The binder covers a patch on an Imm32 family immunity protein from Micromonosporaceae, where several β-strands and their neighbouring loops present aliphatic side chains and exposed backbone. It is a nanobody, numbered sequentially along its chain. All structures and outcomes here were computed, and none was tested experimentally.

Target: MDELRHCRLSVDNGELQLAGPPSALRALSQYLRRPAETWNVAITNGSVSQEVSSGPLLVSLRGVTTLHFSGGRQFLDIVWDALDGVAEQAMTADDRSINRHQHIEYFPGDEYRSPDSVPLVIVADWPE

Starting nanobody: EVQLVESGGGLVQAGGSLRLSCVASGITIGGNLLAWYRQPPGNERDWVATIFRSLLTYADSVKGRFTVSRDNAKNTLYLQMNSLEPEDTATYYCWDFNSEIWGQGTLVTVSS

The predicted pose of the binder on its target:
Amino acid sequence: MDELRHCRLSVDNGELQLAGPPSALRALSQYLRRPAETWNVAITNGSVSQEVSSGPLLVSLRGVTTLHFSGGRQFLDIVWDALDGVAEQAMTADDRSINRHQHIEYFPGDEYRSPDSVPLVIVADWPE
Amino acid sequence: EVQLVESGGGLVQAGGSLRLSCVASGITIGGNLLAWYRQPPGNERDWVATIFRSLLTYADSVKGRFTVSRDNAKNTLYLQMNSLEPEDTATYYCWDFNSEIWGQGTLVTVSS
């Protein structure tokens, strides 16, 4: 879909980022929430894939440019909620010059995220 | 300007080992997403391995035989290739995600 093509991957300051305008982030969240066993969707410079499983959220890279999410649906919700939340923060913000973001990363004692996850930052930004 | 220079290719017998190097300039290898690719004669370029921070991933065809590593002091990415097979014959390239720059490649020939 056209909205999803505005999402992109980048590495900034050593961090993997999934970025896009608020409408693109919401579109991606809506797509990933659909009932399906496996999803794969193209974005500007790679793809996002998702696999429903039974474990905690695992954020990984497949190949070079495929951002992959796996886990039970209740844990994948972490990603879906982050996409929606960052988009909402950006839509309600007074200052578009500040990009809204949310980190998805493991910390000790975390039962929701796999320690094998790649740290990810979800970023809402505005097109010029 | 980002520049990547591969070396270490050559002729090796099946079952042998080689270590490839990719020296980078214009970027710091630590903290960047880098990959090894290979192009067999007459074929498309295939992904081999990715390194990003502590994440190491490998194509199924090389898993268990190839290892990616880096030396930050030398700003160099390595590909250790063990148990080489004739099917591993290819020109090997390193690639930087952010700049999309390729190296010039280094030829590996595995004889039977």

At the start, the binder's F52 lay among target V11, G14, E15, L16, L61 and V118, while its F97 covered target L9 to V11 and T65. Binder A35, Y37, W47 and W95 gathered around target V64.

## L55N

The call for L55N, in CDR2, was that predicted binding went up. Asparagine kept the leucine's contacts with target L61 and V118 and added a hydrogen bond to the L61 backbone, the likely source of the gain. Binder R53 also reached target P119, although L33 and A35 lost contact with target V11 and V64, respectively. The substitution was carried forward.

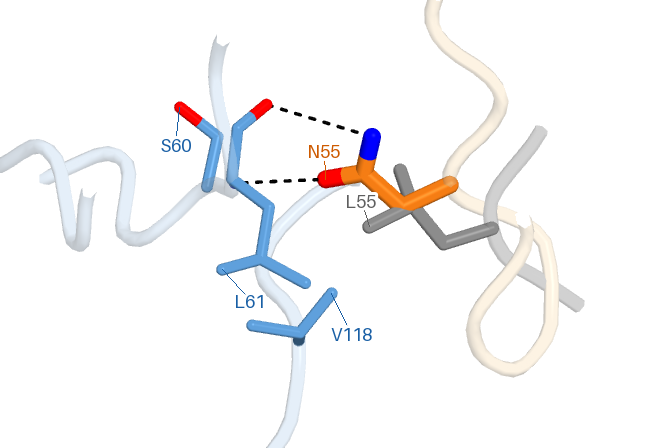
L55N beside target S60, L61 and V118, with the old side chain gray, the new one orange and the target blue. The close-ups each come from a single predicted structure, whose polar contacts are dashed; a bond that most other predictions lack is treated as absent in the text.

## F52Y

Assessed against the target, F52Y in CDR2 was predicted to bind less strongly than the best design so far. Tyrosine stayed against target V11, L61 and V118 and hydrogen-bonded to the G14 and L16 backbone. Those bonds may not have repaid the cost of burying a hydroxyl.

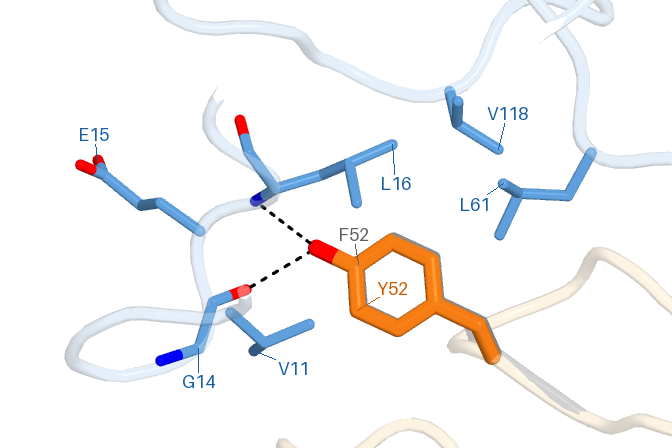
F52Y among target V11, G14, E15, L16, L61 and V118.

## F52K

The F52K mutant was expected to bind far less avidly, and could not be placed reliably on the target. A flexible, charged lysine was presumably a poor replacement for a ring among hydrophobic side chains.

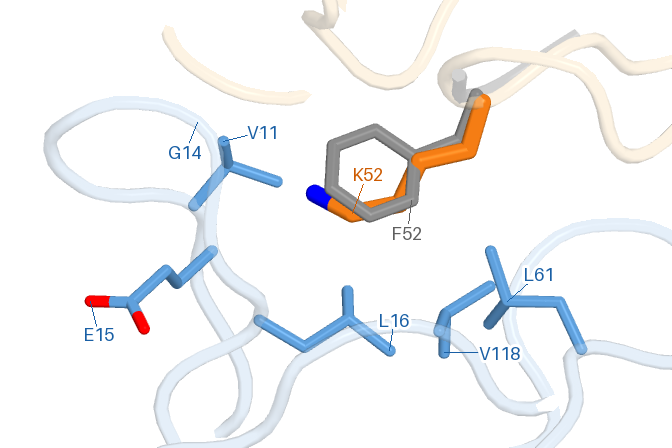
F52K laid onto the earlier design's pose, near target V11, L16, L61 and V118.

## L33F and R53L

For L33F in CDR1 with R53L in CDR2, predicted binding fell sharply, and no dependable pose emerged. The phenylalanine may have crowded target L61, which L33 had touched, while leucine could not reproduce an arginine side-chain bond to the target's G14 backbone.

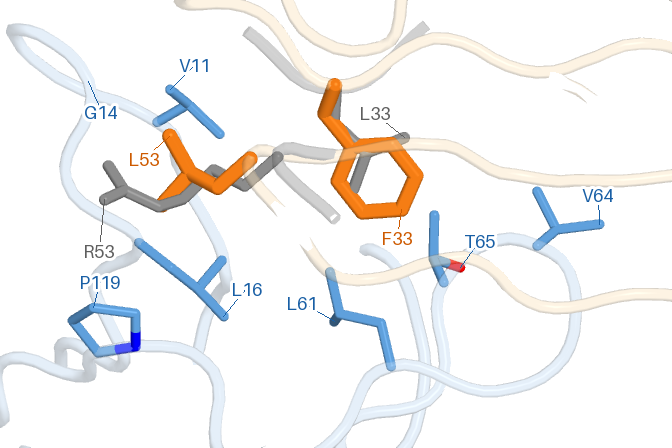
L33F and R53L near target V11, G14, L61 and P119.

## N32I and T57E

The mutant combining N32I in CDR1 with T57E in CDR2 bound less strongly in the prediction. Position 32 only grazed target V11 either way. The longer glutamate rested on target R62 but gave up the threonine's hydrogen bond to the G63 backbone, making it the likelier cause.

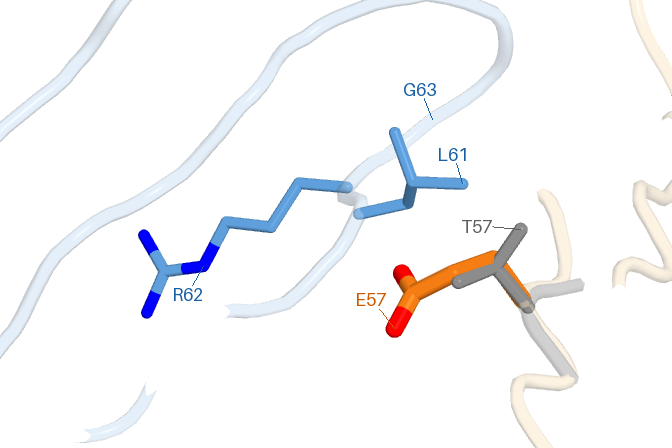
T57E beside target L61, R62 and G63.

## F97Y and E100F

With F97Y and E100F in CDR3, the nanobody was expected to bind far less avidly, and its placement became uncertain. F97 had lain against target L9, S10, N45 and T65, whereas E100 had no persistent contact. The added hydroxyl may have been unwelcome, or F100 may have disturbed the loop.

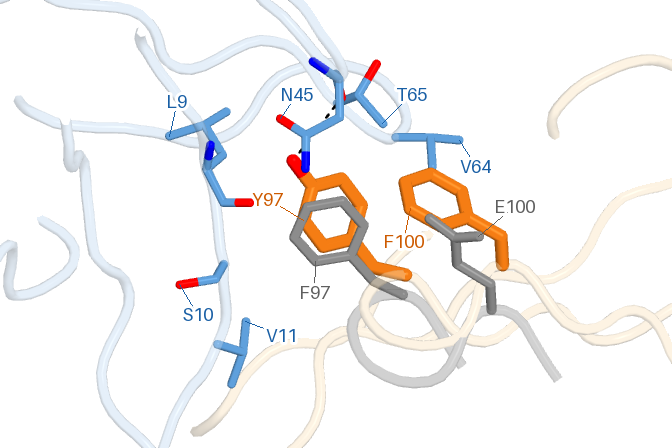
F97Y and E100F with target L9, S10, V11, N45, V64 and T65.

## N98D and E100I

The call for N98D with E100I, both in CDR3, was a steep drop in predicted binding. N98 had hydrogen-bonded to the backbone of target V11, which aspartate merely brushed, perhaps because it lacks the amide's hydrogen-bond donor. Position 100 still had no lasting contact, and binder N55 lost its bond to target L61.

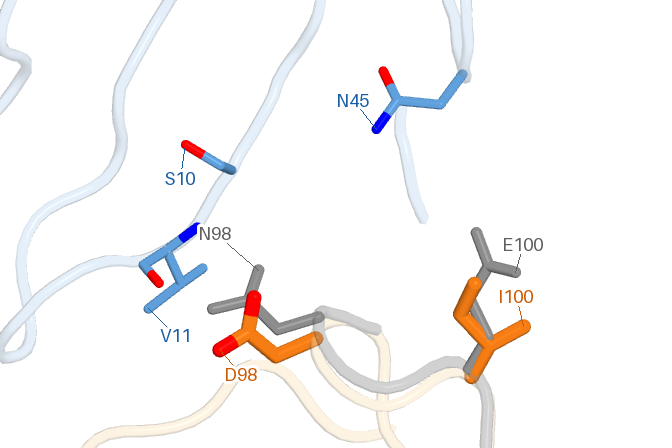
N98D and E100I near target S10, V11 and N45.

## R53L and N55V

Tested together, R53L and N55V gave much weaker modelled binding. Leucine still touched target P119 and valine skimmed V118, but the bonds to the G14 and L61 backbone were gone. Neither aliphatic side chain can hydrogen-bond, which plausibly explains the loss.

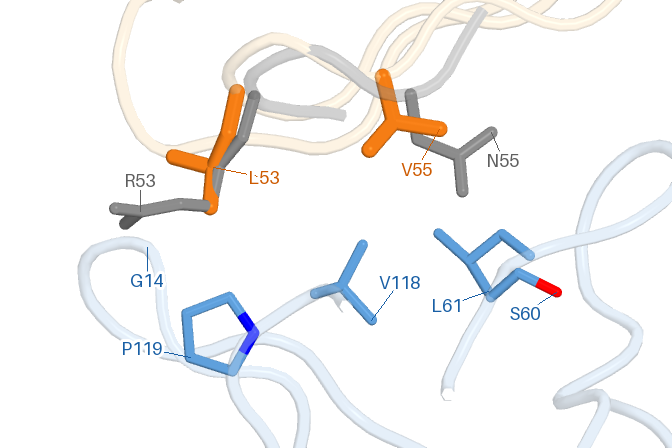
N55V and R53L with target G14, S60, L61, V118 and P119.

## T57D and N98Q

The T57D and N98Q mutant was expected to bind more avidly than the best design so far. Aspartate preserved the hydrogen bond to the backbone of target G63, and glutamine the one to V11. No contact was gained, and binder F52 lost touch with target E15, so the contacts did not explain the improvement. Both substitutions were carried forward.

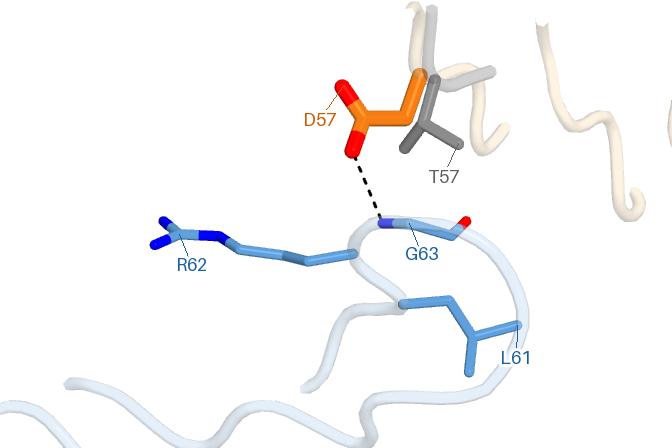
T57D beside target L61, R62 and G63.

## G31W and L33G

For G31W with L33G, both in CDR1, predicted binding was far lower. Tryptophan leaned on target G14 in place of the glycine's backbone-to-backbone hydrogen bond, and G33 no longer reached target L61. Binder F97 shifted from target T65 to L61, and Q98 lost its bond to target V11, suggesting a wider rearrangement.

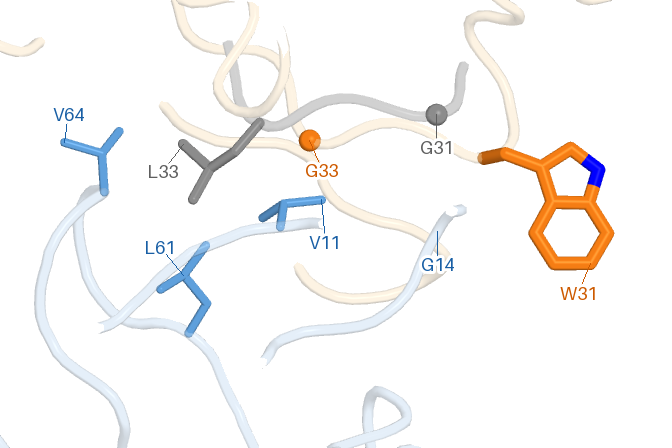
G31W and L33G near target V11, G14, L61 and V64.

## A35Y and F97R

The mutant with A35Y in CDR1 and F97R was predicted to bind less strongly. Tyrosine reached target V64 and bonded to its backbone, but binder W95 lost that residue. Arginine traded the ring's broad contact with target L9 to V11, N45 and T65 for a bond to the N45 backbone, and binder Q98 let go of target V11. The lost packing probably outweighed the new bonds.

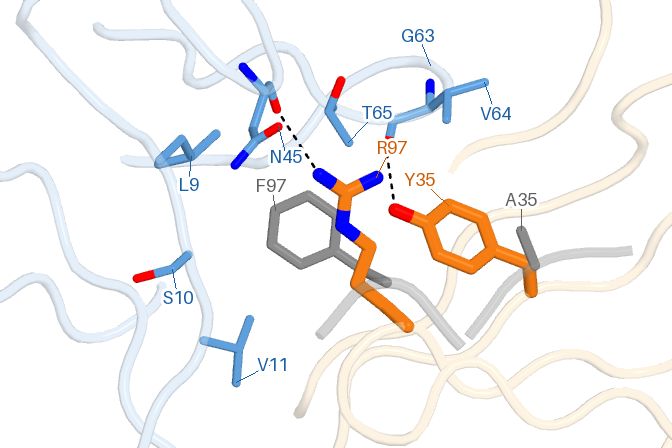
F97R and A35Y with target L9, S10, V11, N45, V64 and T65.

## T50F and R53K

With T50F and R53K in CDR2, the expectation was much less avid binding. Lysine retained the bond to target G14, though not the P119 contact. Phenylalanine exchanged the threonine's bond to the target's G63 backbone for contact with L61 and V64, while binder L33 came off L61. The bulky ring seemed the likelier cause, but was not tested alone.

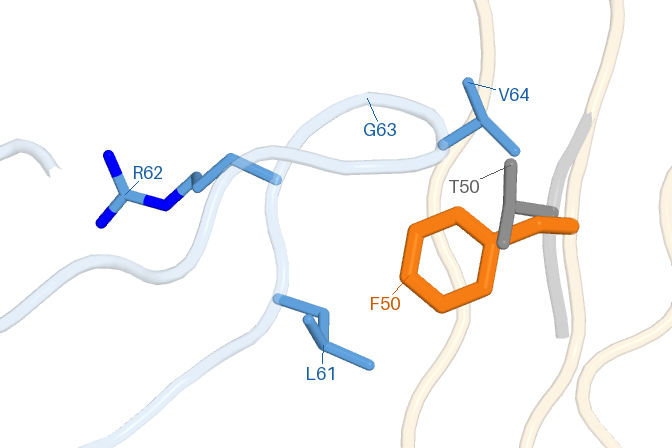
T50F beside target L61, R62, G63 and V64.

## N55H

The call for N55H was that predicted binding went down. Histidine still touched target V118 but bonded to the backbone of S117 instead of L61. Binder L33, R53 and Q98 also lost interactions, so the larger side chain may have nudged the whole interface.

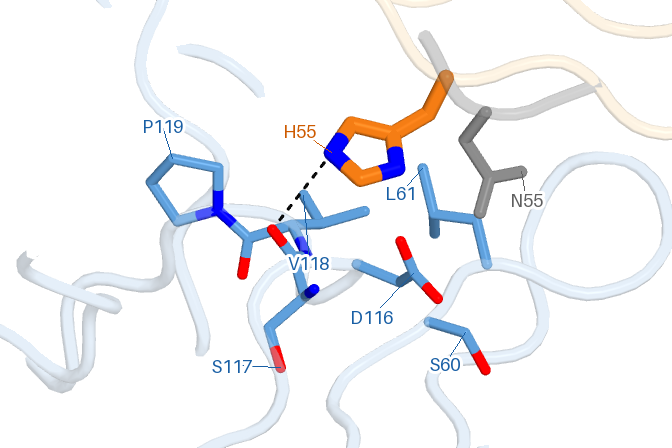
N55H near target L61, S117, V118 and P119.

## N55G

Assessed in the same way, N55G was predicted to bind less strongly. Glycine left target L61 and scarcely met V118. With no other contact changes, this suggested that the asparagine side chain itself was contributing.

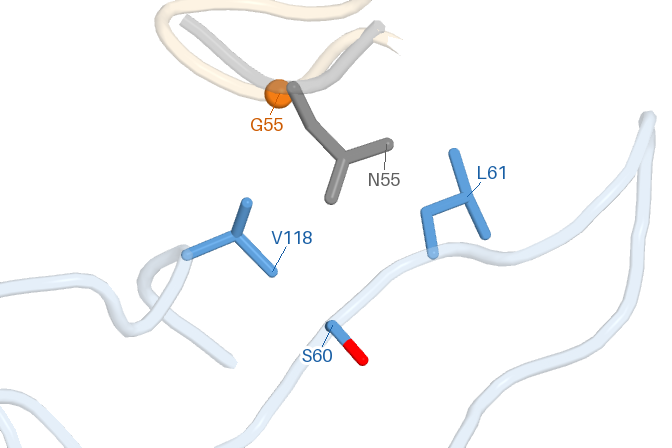
N55G beside target S60, L61 and V118.

## N55L and Q98N

Restoring starting residues with N55L and Q98N was expected to make binding far less avid. Asparagine 98 still bonded to target V11, while leucine touched L61 and V118 without the backbone bond. This agreed with the first mutant, although position 98 may have shared in the loss.

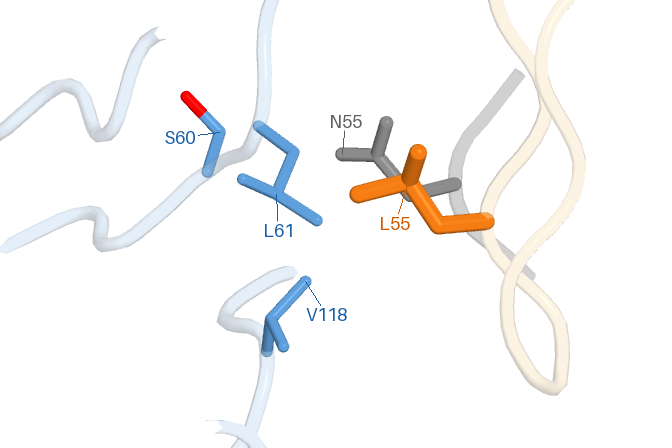
N55L beside target S60, L61 and V118.

## F52Y and D57N

For F52Y with D57N, predicted binding declined. Tyrosine again bonded to the backbone of target G14 and L16. N57 moved its hydrogen bond from target G63 to L61, and binder Q98 lost its bond to target V11. Since F52Y had fared worse alone, the effect of D57N remained unclear.

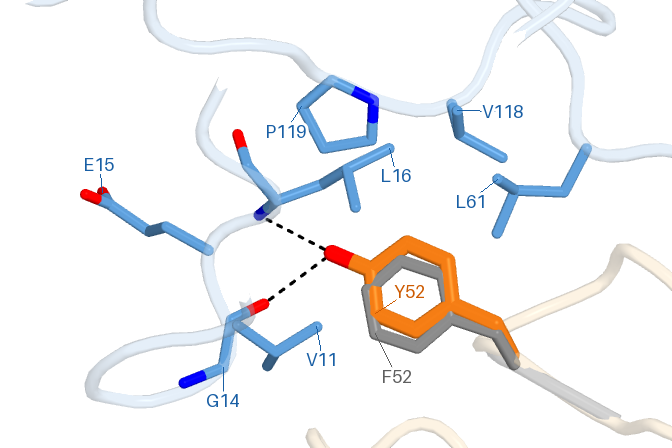
F52Y among target V11, G14, L16, L61 and V118.

## G31A

The G31A mutant was modelled to bind about as strongly as the best design so far, and was not kept. Alanine lost the backbone hydrogen bond to target G14 and only grazed G14 and V11, so that bond appeared dispensable.

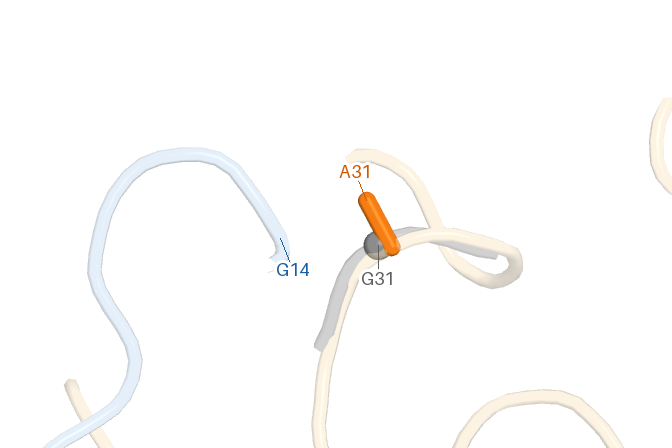
G31A beside target G14.

## L33Y and D57K

With L33Y and D57K, the nanobody was expected to bind far less avidly, and no convincing pose was found. Tyrosine may have been too large beside target L61. Alternatively, lysine, replacing the residue bonded to target G63, may have been repelled by nearby R62.

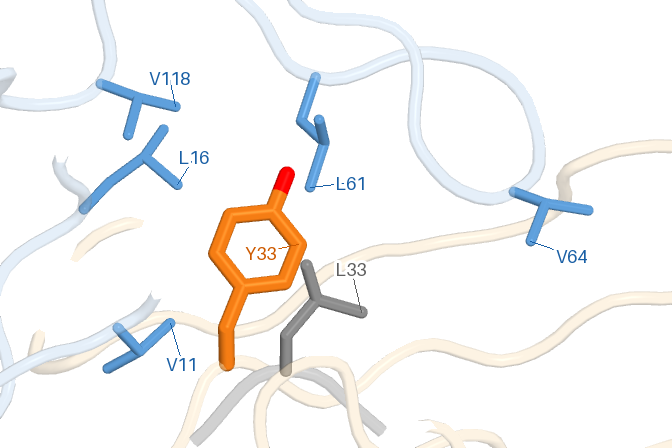
L33Y near target V11, L16, L61, V64 and V118.

## G31K and N32S

The call for G31K with N32S was that predicted binding rose. Lysine gave up the glycine's backbone bond but lay against target G14 and hydrogen-bonded to N13, while serine dropped a marginal contact with target V11. The lysine was the more plausible contributor, though neither was tested alone. Both were kept.

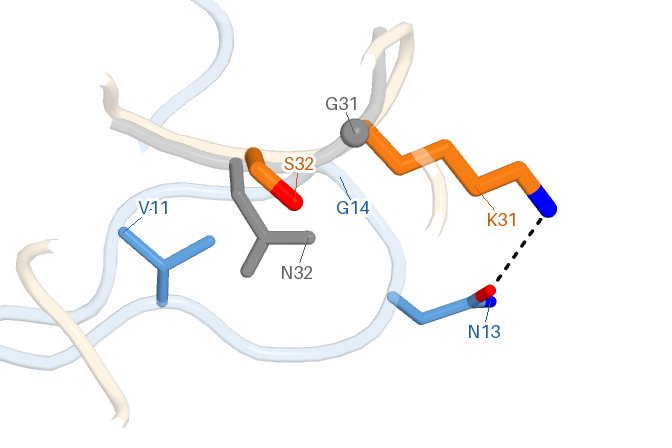
G31K and N32S near target V11, N13 and G14.

## What the target wants

The best design overall carried G31K, N32S, L55N, T57D and N98Q. It was predicted to bind far better than the start, with a confidently modelled interface.

Final nanobody: EVQLVESGGGLVQAGGSLRLSCVASGITIGKSLLAWYRQPPGNERDWVATIFRSNLDYADSVKGRFTVSRDNAKNTLYLQMNSLEPEDTATYYCWDFQSEIWGQGTLVTVSS

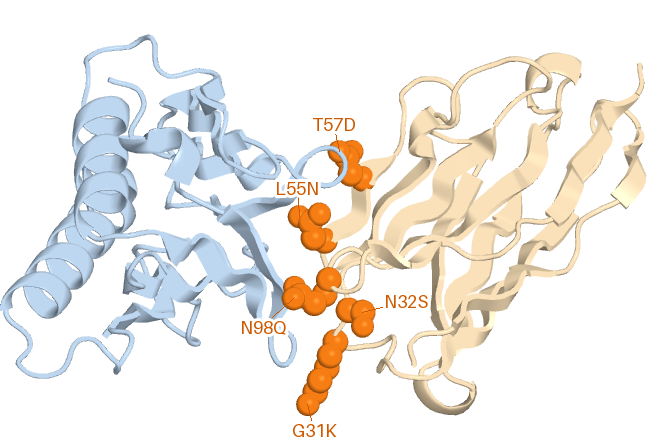
The final complex, with the target pale blue, the binder pale orange and side chains that differ from the start as orange spheres.

The predictions favored hydrophobic cover for target V11, L61 and V118, with phenylalanine at binder position 52 and leucine at 33, and another phenylalanine at 97 over target L9 to V11. Binder Y37, W47 and W95 lay against target V64 but were never varied.

Around these, the predictions favored polar side chains that reached the target's backbone: binder T50 and D57 to G63, R53 to G14, N55 to L61 and Q98 to V11. Lysine at binder position 31 suited the target's N13 loop. The clearest things to avoid were a hydroxyl or a positive charge at 52, and loss of the asparagine at 55. Aromatic rings at 33 or 50, replacements for F97, leucine at 53 and aspartate at 98 also fared poorly, though only in paired substitutions.